The target was 5-carboxymethyl-2-hydroxymuconate isomerase from Photobacterium.

Target sequence: MPHLKLEFADPVAERVNVAALLEDLHQSLLTCGVFEPASVKSRAYPCHQWQVGEGGDAHNFIHLELALLSGRDNDCKRGLAERLMPLLEQHAASIDSLTIEIRDMESETYLKSKR

Starting nanobody, numbered sequentially along the chain: QVKLQESGGGLVQPGGSLRLSCASSVPTSSLPAMGWYRQAPGKQRELVAGIFKKNRTNYADSVKGRFTISRDDAKNTVFLQMNSLTTEDTAVYYCNALYDYPGKIDKYWGQGTQVTVSS

Folding the sequences together gives this model.
């Protein structure tokens, strides 16, 4: 049940079409063969206050978190990150900091409506 | 394997125009992204323009309003129309593309074409 979250410094949207980036990342997850396509959910959050290293708010960032149910090994998780990074880089090459983290969700406390 | 071949570079005077072409060995309609990067002597490679699904585009701030990226999927070719050129635009221009496999996205690069803006 993957959840993709983009967090980005507010000025990023002036250089990067964030909606297009989100759509392309989402589509990549639909077709990668790792997840049931209907289970993939993606969103983006602008950050109205930010600081990046010694450059402070003069520098920008995009951070991608992909949260998925626990049980996959680190090679699989690293492969997902390596799959998504080329898309992030292609869309957002002008941004000072681009990062991706693949996170486990605790499967014993994850619940999805079964309608 | 995706093979990319740039053409259209050359010498041009300031204020002039050039049109770069990038021919793809695979259908461009199947590629999630293509773009143009450039590298001037002593500088890092930088994004110039990208083109994505639904013909969505982005541009570096330094080229907005002067350069236009476009795609002709019938010819499997991406173009960069460069207008109002200045000496700051002198660089090797590289075409690139992403190819989406189930489990991996790969980057592909052309060999580059030189653009020189000089009086």

All structures and binding effects here were predicted by computer, not measured at the bench.

The first design combined M34->H in the binder's CDR1 with G103->W in CDR3. M34 had grazed target Q90, and G103 had brushed target C32, G79 and R83. Modeling suggested that the binder retained its affinity, and the starting nanobody remained the current lead. Binder P102 gained a backbone hydrogen bond to target R83, but both new rings stayed at the margin, probably burying too little surface to matter.

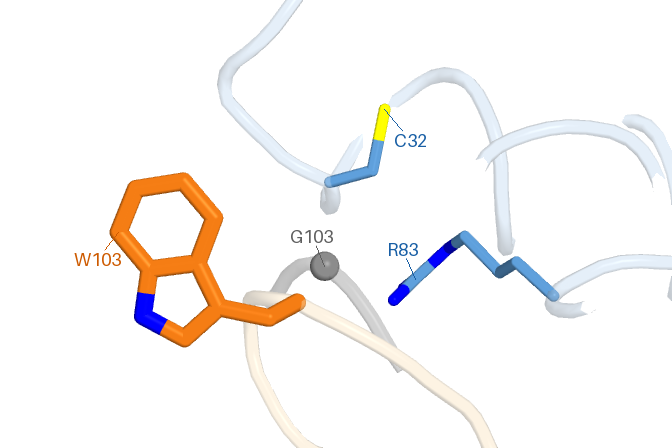
G103->W near target C32 and R83, with the old side chain gray, the new one orange and target residues blue. Throughout, dashed lines are the polar contacts of just the one model drawn; the description keeps to bonds found in a majority of the models.

Next came P32->K, N96->I and L98->Y. Binder P32 had lain loosely near target D24 and L87, N96 had hydrogen-bonded to Q90, and L98 had rested against P86, L87 and Q90. In silico, this looked like a large downgrade and was dropped. No reliable pose emerged. Losing a polar partner for Q90 or crowding the leucine's site could have been responsible, but the changes could not be separated.

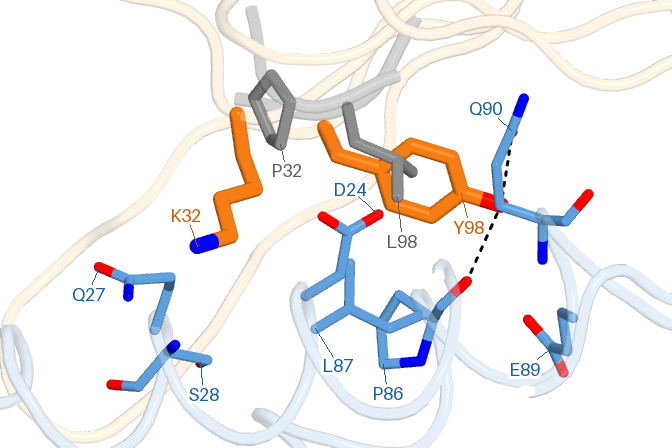
L98->Y and P32->K with target D24, Q27, S28, P86, L87, E89 and Q90.

G35->H replaced a CDR1 glycine that had only skimmed target Q90. Owing to this change, the modeled complex weakened sharply, and the glycine was kept. The binder could not be placed with confidence, perhaps because there was no room for a ring so close to the target helix.

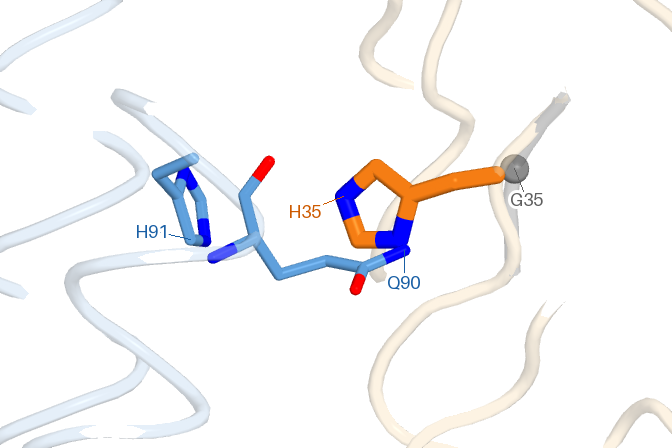
G35->H laid onto the earlier pose, beside target Q90 and H91.

N96->S and K107->G shortened two CDR3 side chains. N96 had bonded to target Q90, while K107 had leaned on P86 and formed a salt bridge with E89. Modeling suggested that the binder lost much of its affinity, so neither was adopted. The pose was uncertain. Serine may have been too short to reach Q90, and glycine could not pair with E89, so either could have contributed.

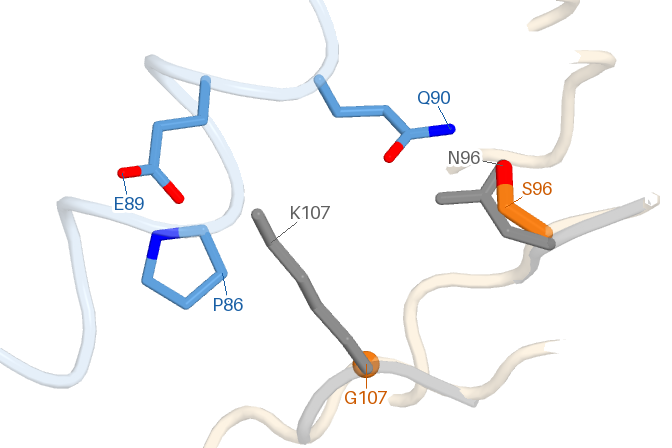
K107->G and N96->S laid onto the earlier pose, with target P86, E89 and Q90.

N58->F altered a CDR2 residue that had hydrogen-bonded to the backbone of target H91. Checked in silico, it looked like a severe downgrade, and N58 stayed. No dependable pose was found. Phenylalanine's side chain could not make that bond, and its bulk probably suited the polar spot poorly.

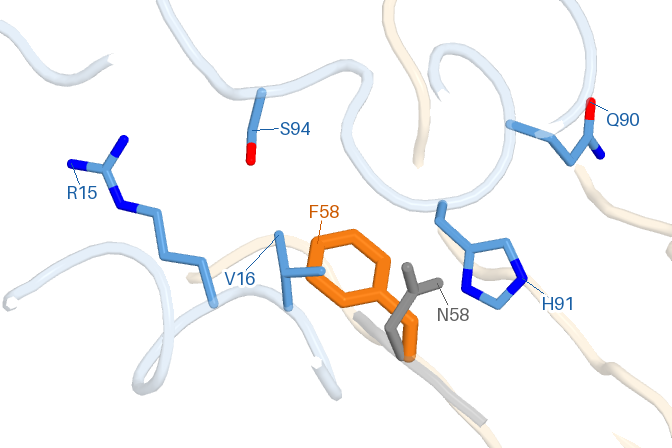
N58->F laid onto the earlier pose, near target R15, V16, Q90, H91 and S94.

D100->E lengthened the CDR3 acid that had formed a salt bridge with target R83. With this change, the predicted complex strengthened, and the design became the current lead. E100 kept the bridge, lay against R83 and hydrogen-bonded to target S28 and T31, while binder P102 gained a backbone bond to R83. The extra methylene apparently let one carboxylate engage both helices.

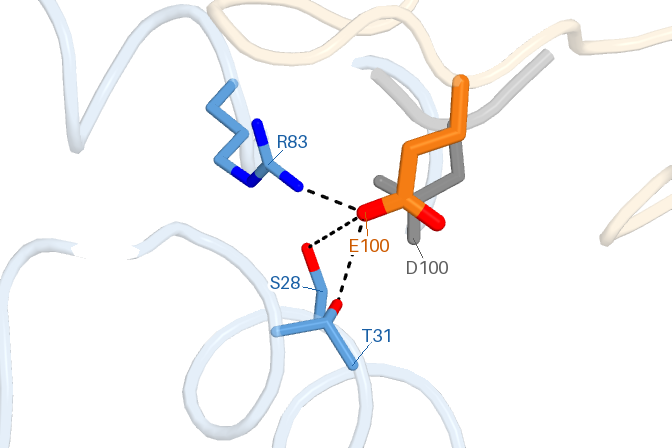
D100->E with target S28, T31 and R83.

K53->R in CDR2 was paired with G103->L. K53 had made only glancing contact with target D24 and Q27, and G103 with R83. Modeling suggested that affinity was about the same, and the lead stood. R53 settled against D24 and Q27 and formed a salt bridge with D24, while L103 stayed peripheral. The contacts did not explain why the added bridge brought no gain.

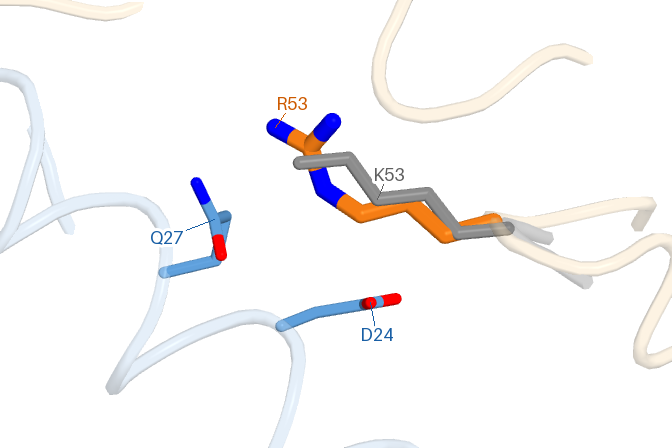
K53->R with target D24 and Q27.

K53->R was then combined with I105->L. The lysine had grazed target D24 and Q27, and I105 had sat against R83, P86 and L87. This looked like an upgrade in silico, and both changes entered the current lead. R53 bridged to target E23 and D24 and touched Q27, while L105 kept the isoleucine's partners. The backbone of binder M34 and the side chain of Y37 gained hydrogen bonds to target Q90, and N58 gained one to its backbone. The pair may have seated the whole binding face better.

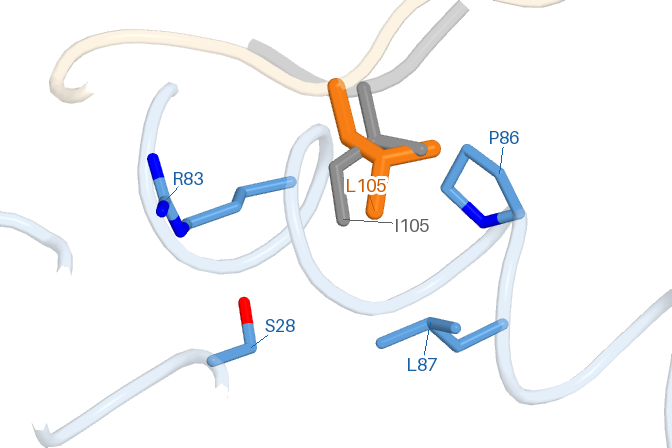
I105->L with target S28, R83, P86 and L87.

G103->L was tried alone, replacing the glycine that skimmed target R83. The modeled complex held about as before, so the change was not kept. L103 only brushed R83, and binder A33 and E100 lost some packing against target Q90 and R83. The leucine seemed unable to bury itself from this loop.

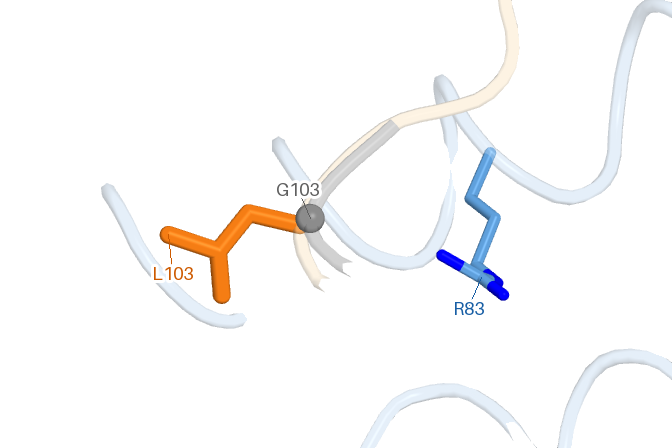
G103->L beside target R83.

L98->I moved the branch point of the side chain nestled against target P86, L87 and Q90. Modeling suggested a large loss of affinity, and leucine was retained. I98 touched the same residues, but hydrogen bonds from binder M34 to target Q90 and from E100 to S28 disappeared, as did L105's contact with P86. Branching nearer the backbone probably disturbed the surrounding fit.

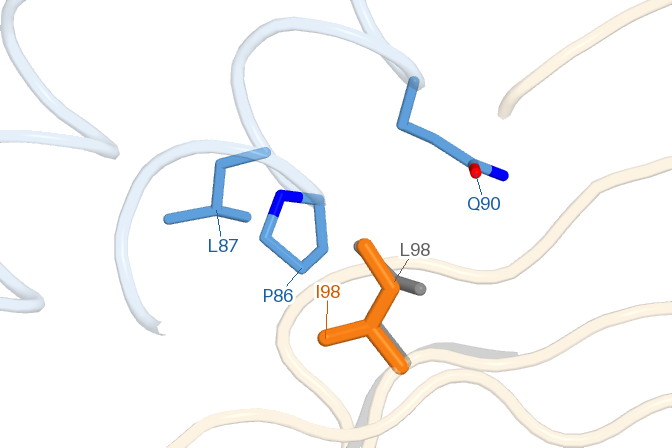
L98->I with target P86, L87 and Q90.

R56->G removed a CDR2 side chain that had covered target A20 and formed a salt bridge with E23. In silico, it looked like a major downgrade and was discarded. G56 made no lasting contact, and binder R53 and E100 lost packing, although P32 and K54 picked up some. The arginine likely anchored CDR2 to the acidic helix.

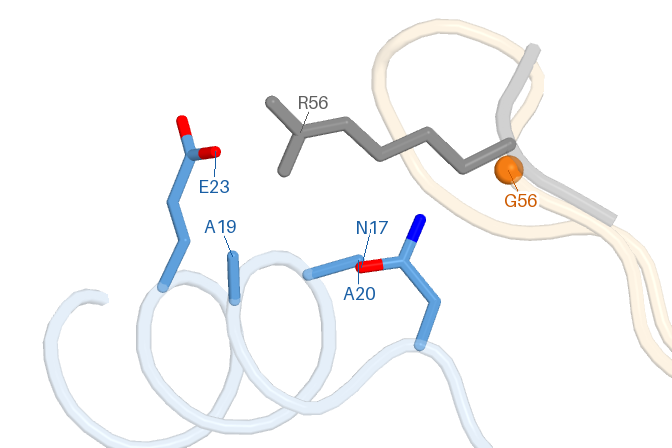
R56->G with target N17, A19, A20 and E23.

R53->K reverted the residue that bridged target E23 and D24 and lay against Q27. Owing to this change, the predicted complex weakened greatly, so R53 stayed. K53 hardly reached D24 and Q27, and the recently gained bonds from binder M34, Y37 and N58 to target Q90 vanished. Charge alone was evidently insufficient. Arginine's reach and broad guanidinium group seemed important, at least alongside L105.

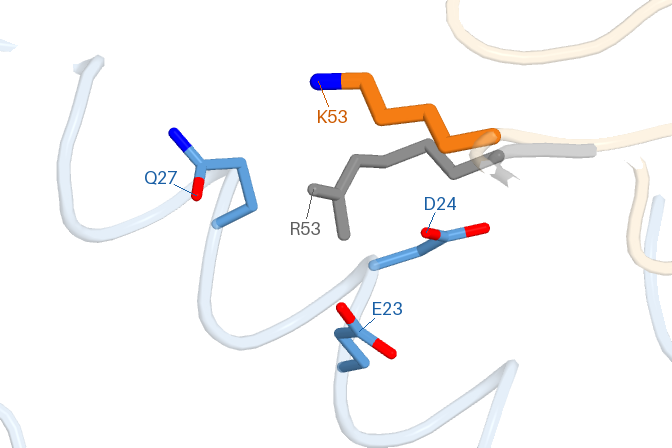
R53->K with target E23, D24 and Q27.

The next design joined R53->K to T28->V in CDR1. R53 had engaged target E23, D24 and Q27, whereas T28 had no regular partner. Modeling suggested that the binder lost affinity, and the lead was unchanged. K53 again forfeited the salt bridges, V28 stayed clear of the target, and binder E100 lost its bond to target S28. The lysine was the likelier cause, given its effect alone.

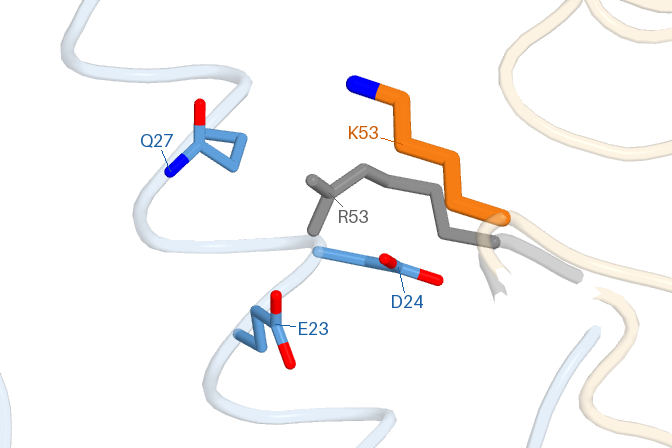
R53->K with target E23, D24 and Q27.

R53->S and E100->D shortened both the arginine at target E23, D24 and Q27 and the glutamate at S28 and R83. The computed result looked like a downgrade, and both were set aside. S53 managed a hydrogen bond to D24, while D100 kept the R83 bridge and bonded to T31 instead of S28. Both shorter side chains lost packing, which suggested that reach mattered, though their shares were unresolved.

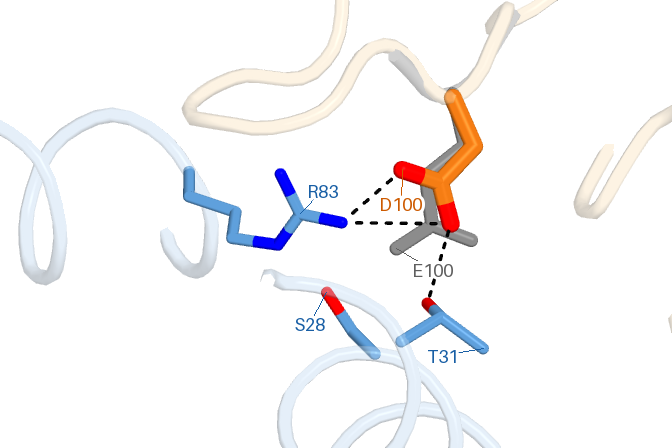
E100->D with target S28, T31 and R83.

P102->G, G103->L and K104->E rewrote the tip of CDR3. P102 had bonded to target R83 through its backbone, and the other two had only grazed that residue. With these changes, the modeled complex strengthened, and all three passed into the current lead. L103 now rested against target G79 and L80, and all three backbones bonded to R83, although binder Y101 lost its own such bond. Since leucine alone had made no difference, the flexible glycine or the reversed charge may have let the loop bring it into place.

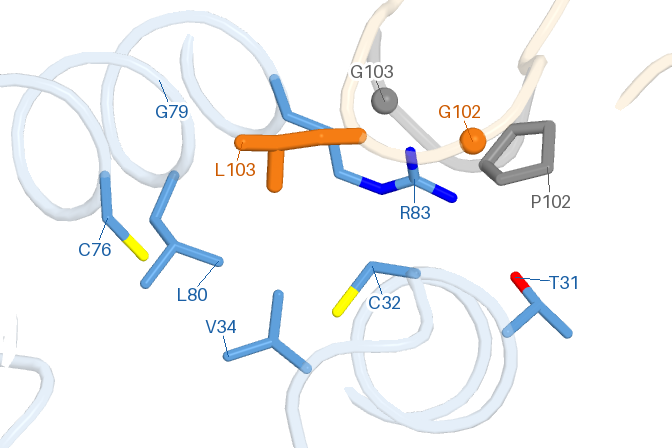
G103->L and P102->G with target T31, C32, V34, C76, G79, L80 and R83.

Y99->A was combined with E104->K. Y99 had no persistent target contact, and E104 had bonded through its backbone to target R83. Modeling suggested that the binder gained affinity, making this the current lead. A99 stayed off the target, K104 lay against target E82, and L103 extended its contacts to target C32, V34 and C76. Deeper burial of the leucine may have outweighed the lost bonds from binder E100 to target S28 and from G102 to R83. Neither change could be credited alone.

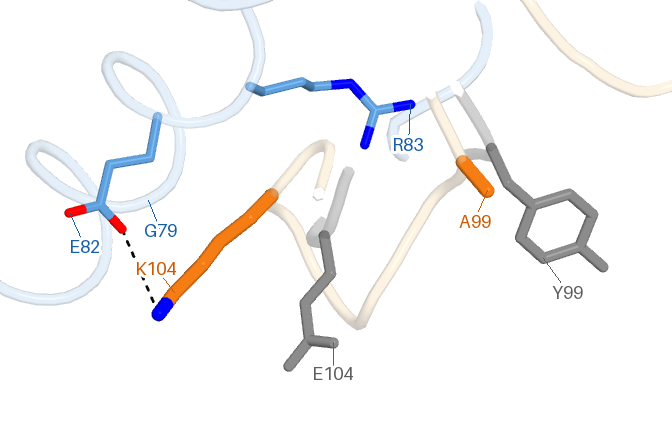
E104->K and Y99->A with target G79, E82 and R83.

F52->T and R53->F changed adjacent CDR2 residues. F52 had pressed against target Q90 and H91, and R53 had contacted Q27 and bridged to D24. Checked in silico, the pair looked like a steep downgrade and was rejected. T52 bonded to D24 instead, and F53 touched D24 and Q27 without a salt bridge. Binder Y37, L47 and K54 also lost contacts with target Q90, A93 and E23, respectively. The aromatic ring and the positive charge had probably each suited their original sites.

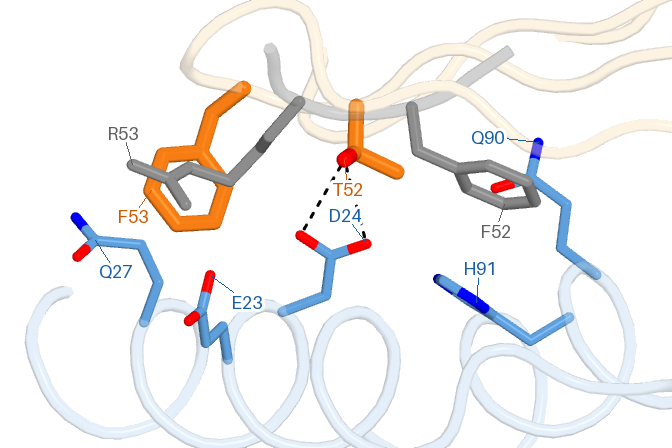
R53->F and F52->T with target E23, D24, Q27, Q90 and H91.

The best design overall was the lead that introduced Y99->A. It differed from the start by K53->R, Y99->A, D100->E, P102->G, G103->L and I105->L, and was predicted to bind far better, with a confidently modeled interface.

Final sequence: QVKLQESGGGLVQPGGSLRLSCASSVPTSSLPAMGWYRQAPGKQRELVAGIFRKNRTNYADSVKGRFTISRDDAKNTVFLQMNSLTTEDTAVYYCNALAEYGLKLDKYWGQGTQVTVSS

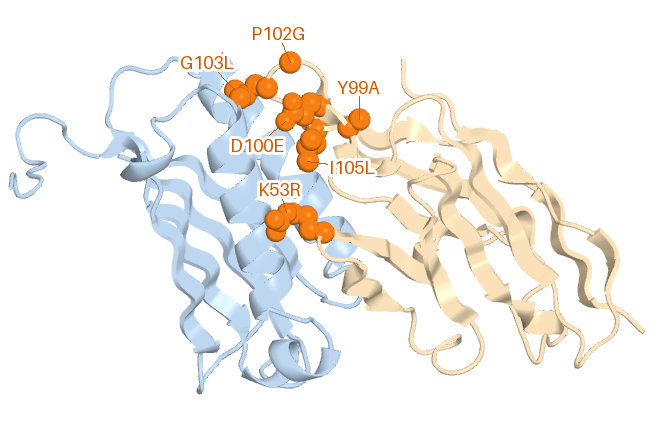
The final complex, with the target pale blue, the binder pale orange and side chains that differ from the start as orange spheres.

The predictions favored a binder spanning two target helices. The acidic patch at target E23 and D24 called for long, positive side chains, supplied by binder R53, K54 and R56. Target R83 was best met by E100 and CDR3 backbone hydrogen bonds, and target E89 paired with K107. Nonpolar contact came from binder L98 and L105 at target P86 and L87, F52 at Q90 and H91, and L47 at A93. L103 filled the patch of target C32, V34, C76, G79 and L80, but only once the surrounding loop had changed. Around target Q90, the models favored hydrogen bonds from binder Y37, N58, N96 and the M34 backbone. They disfavored rings at binder positions 35 and 58, isoleucine at 98, loss of the arginine at 53 or 56, and combinations that replaced N96 or F52.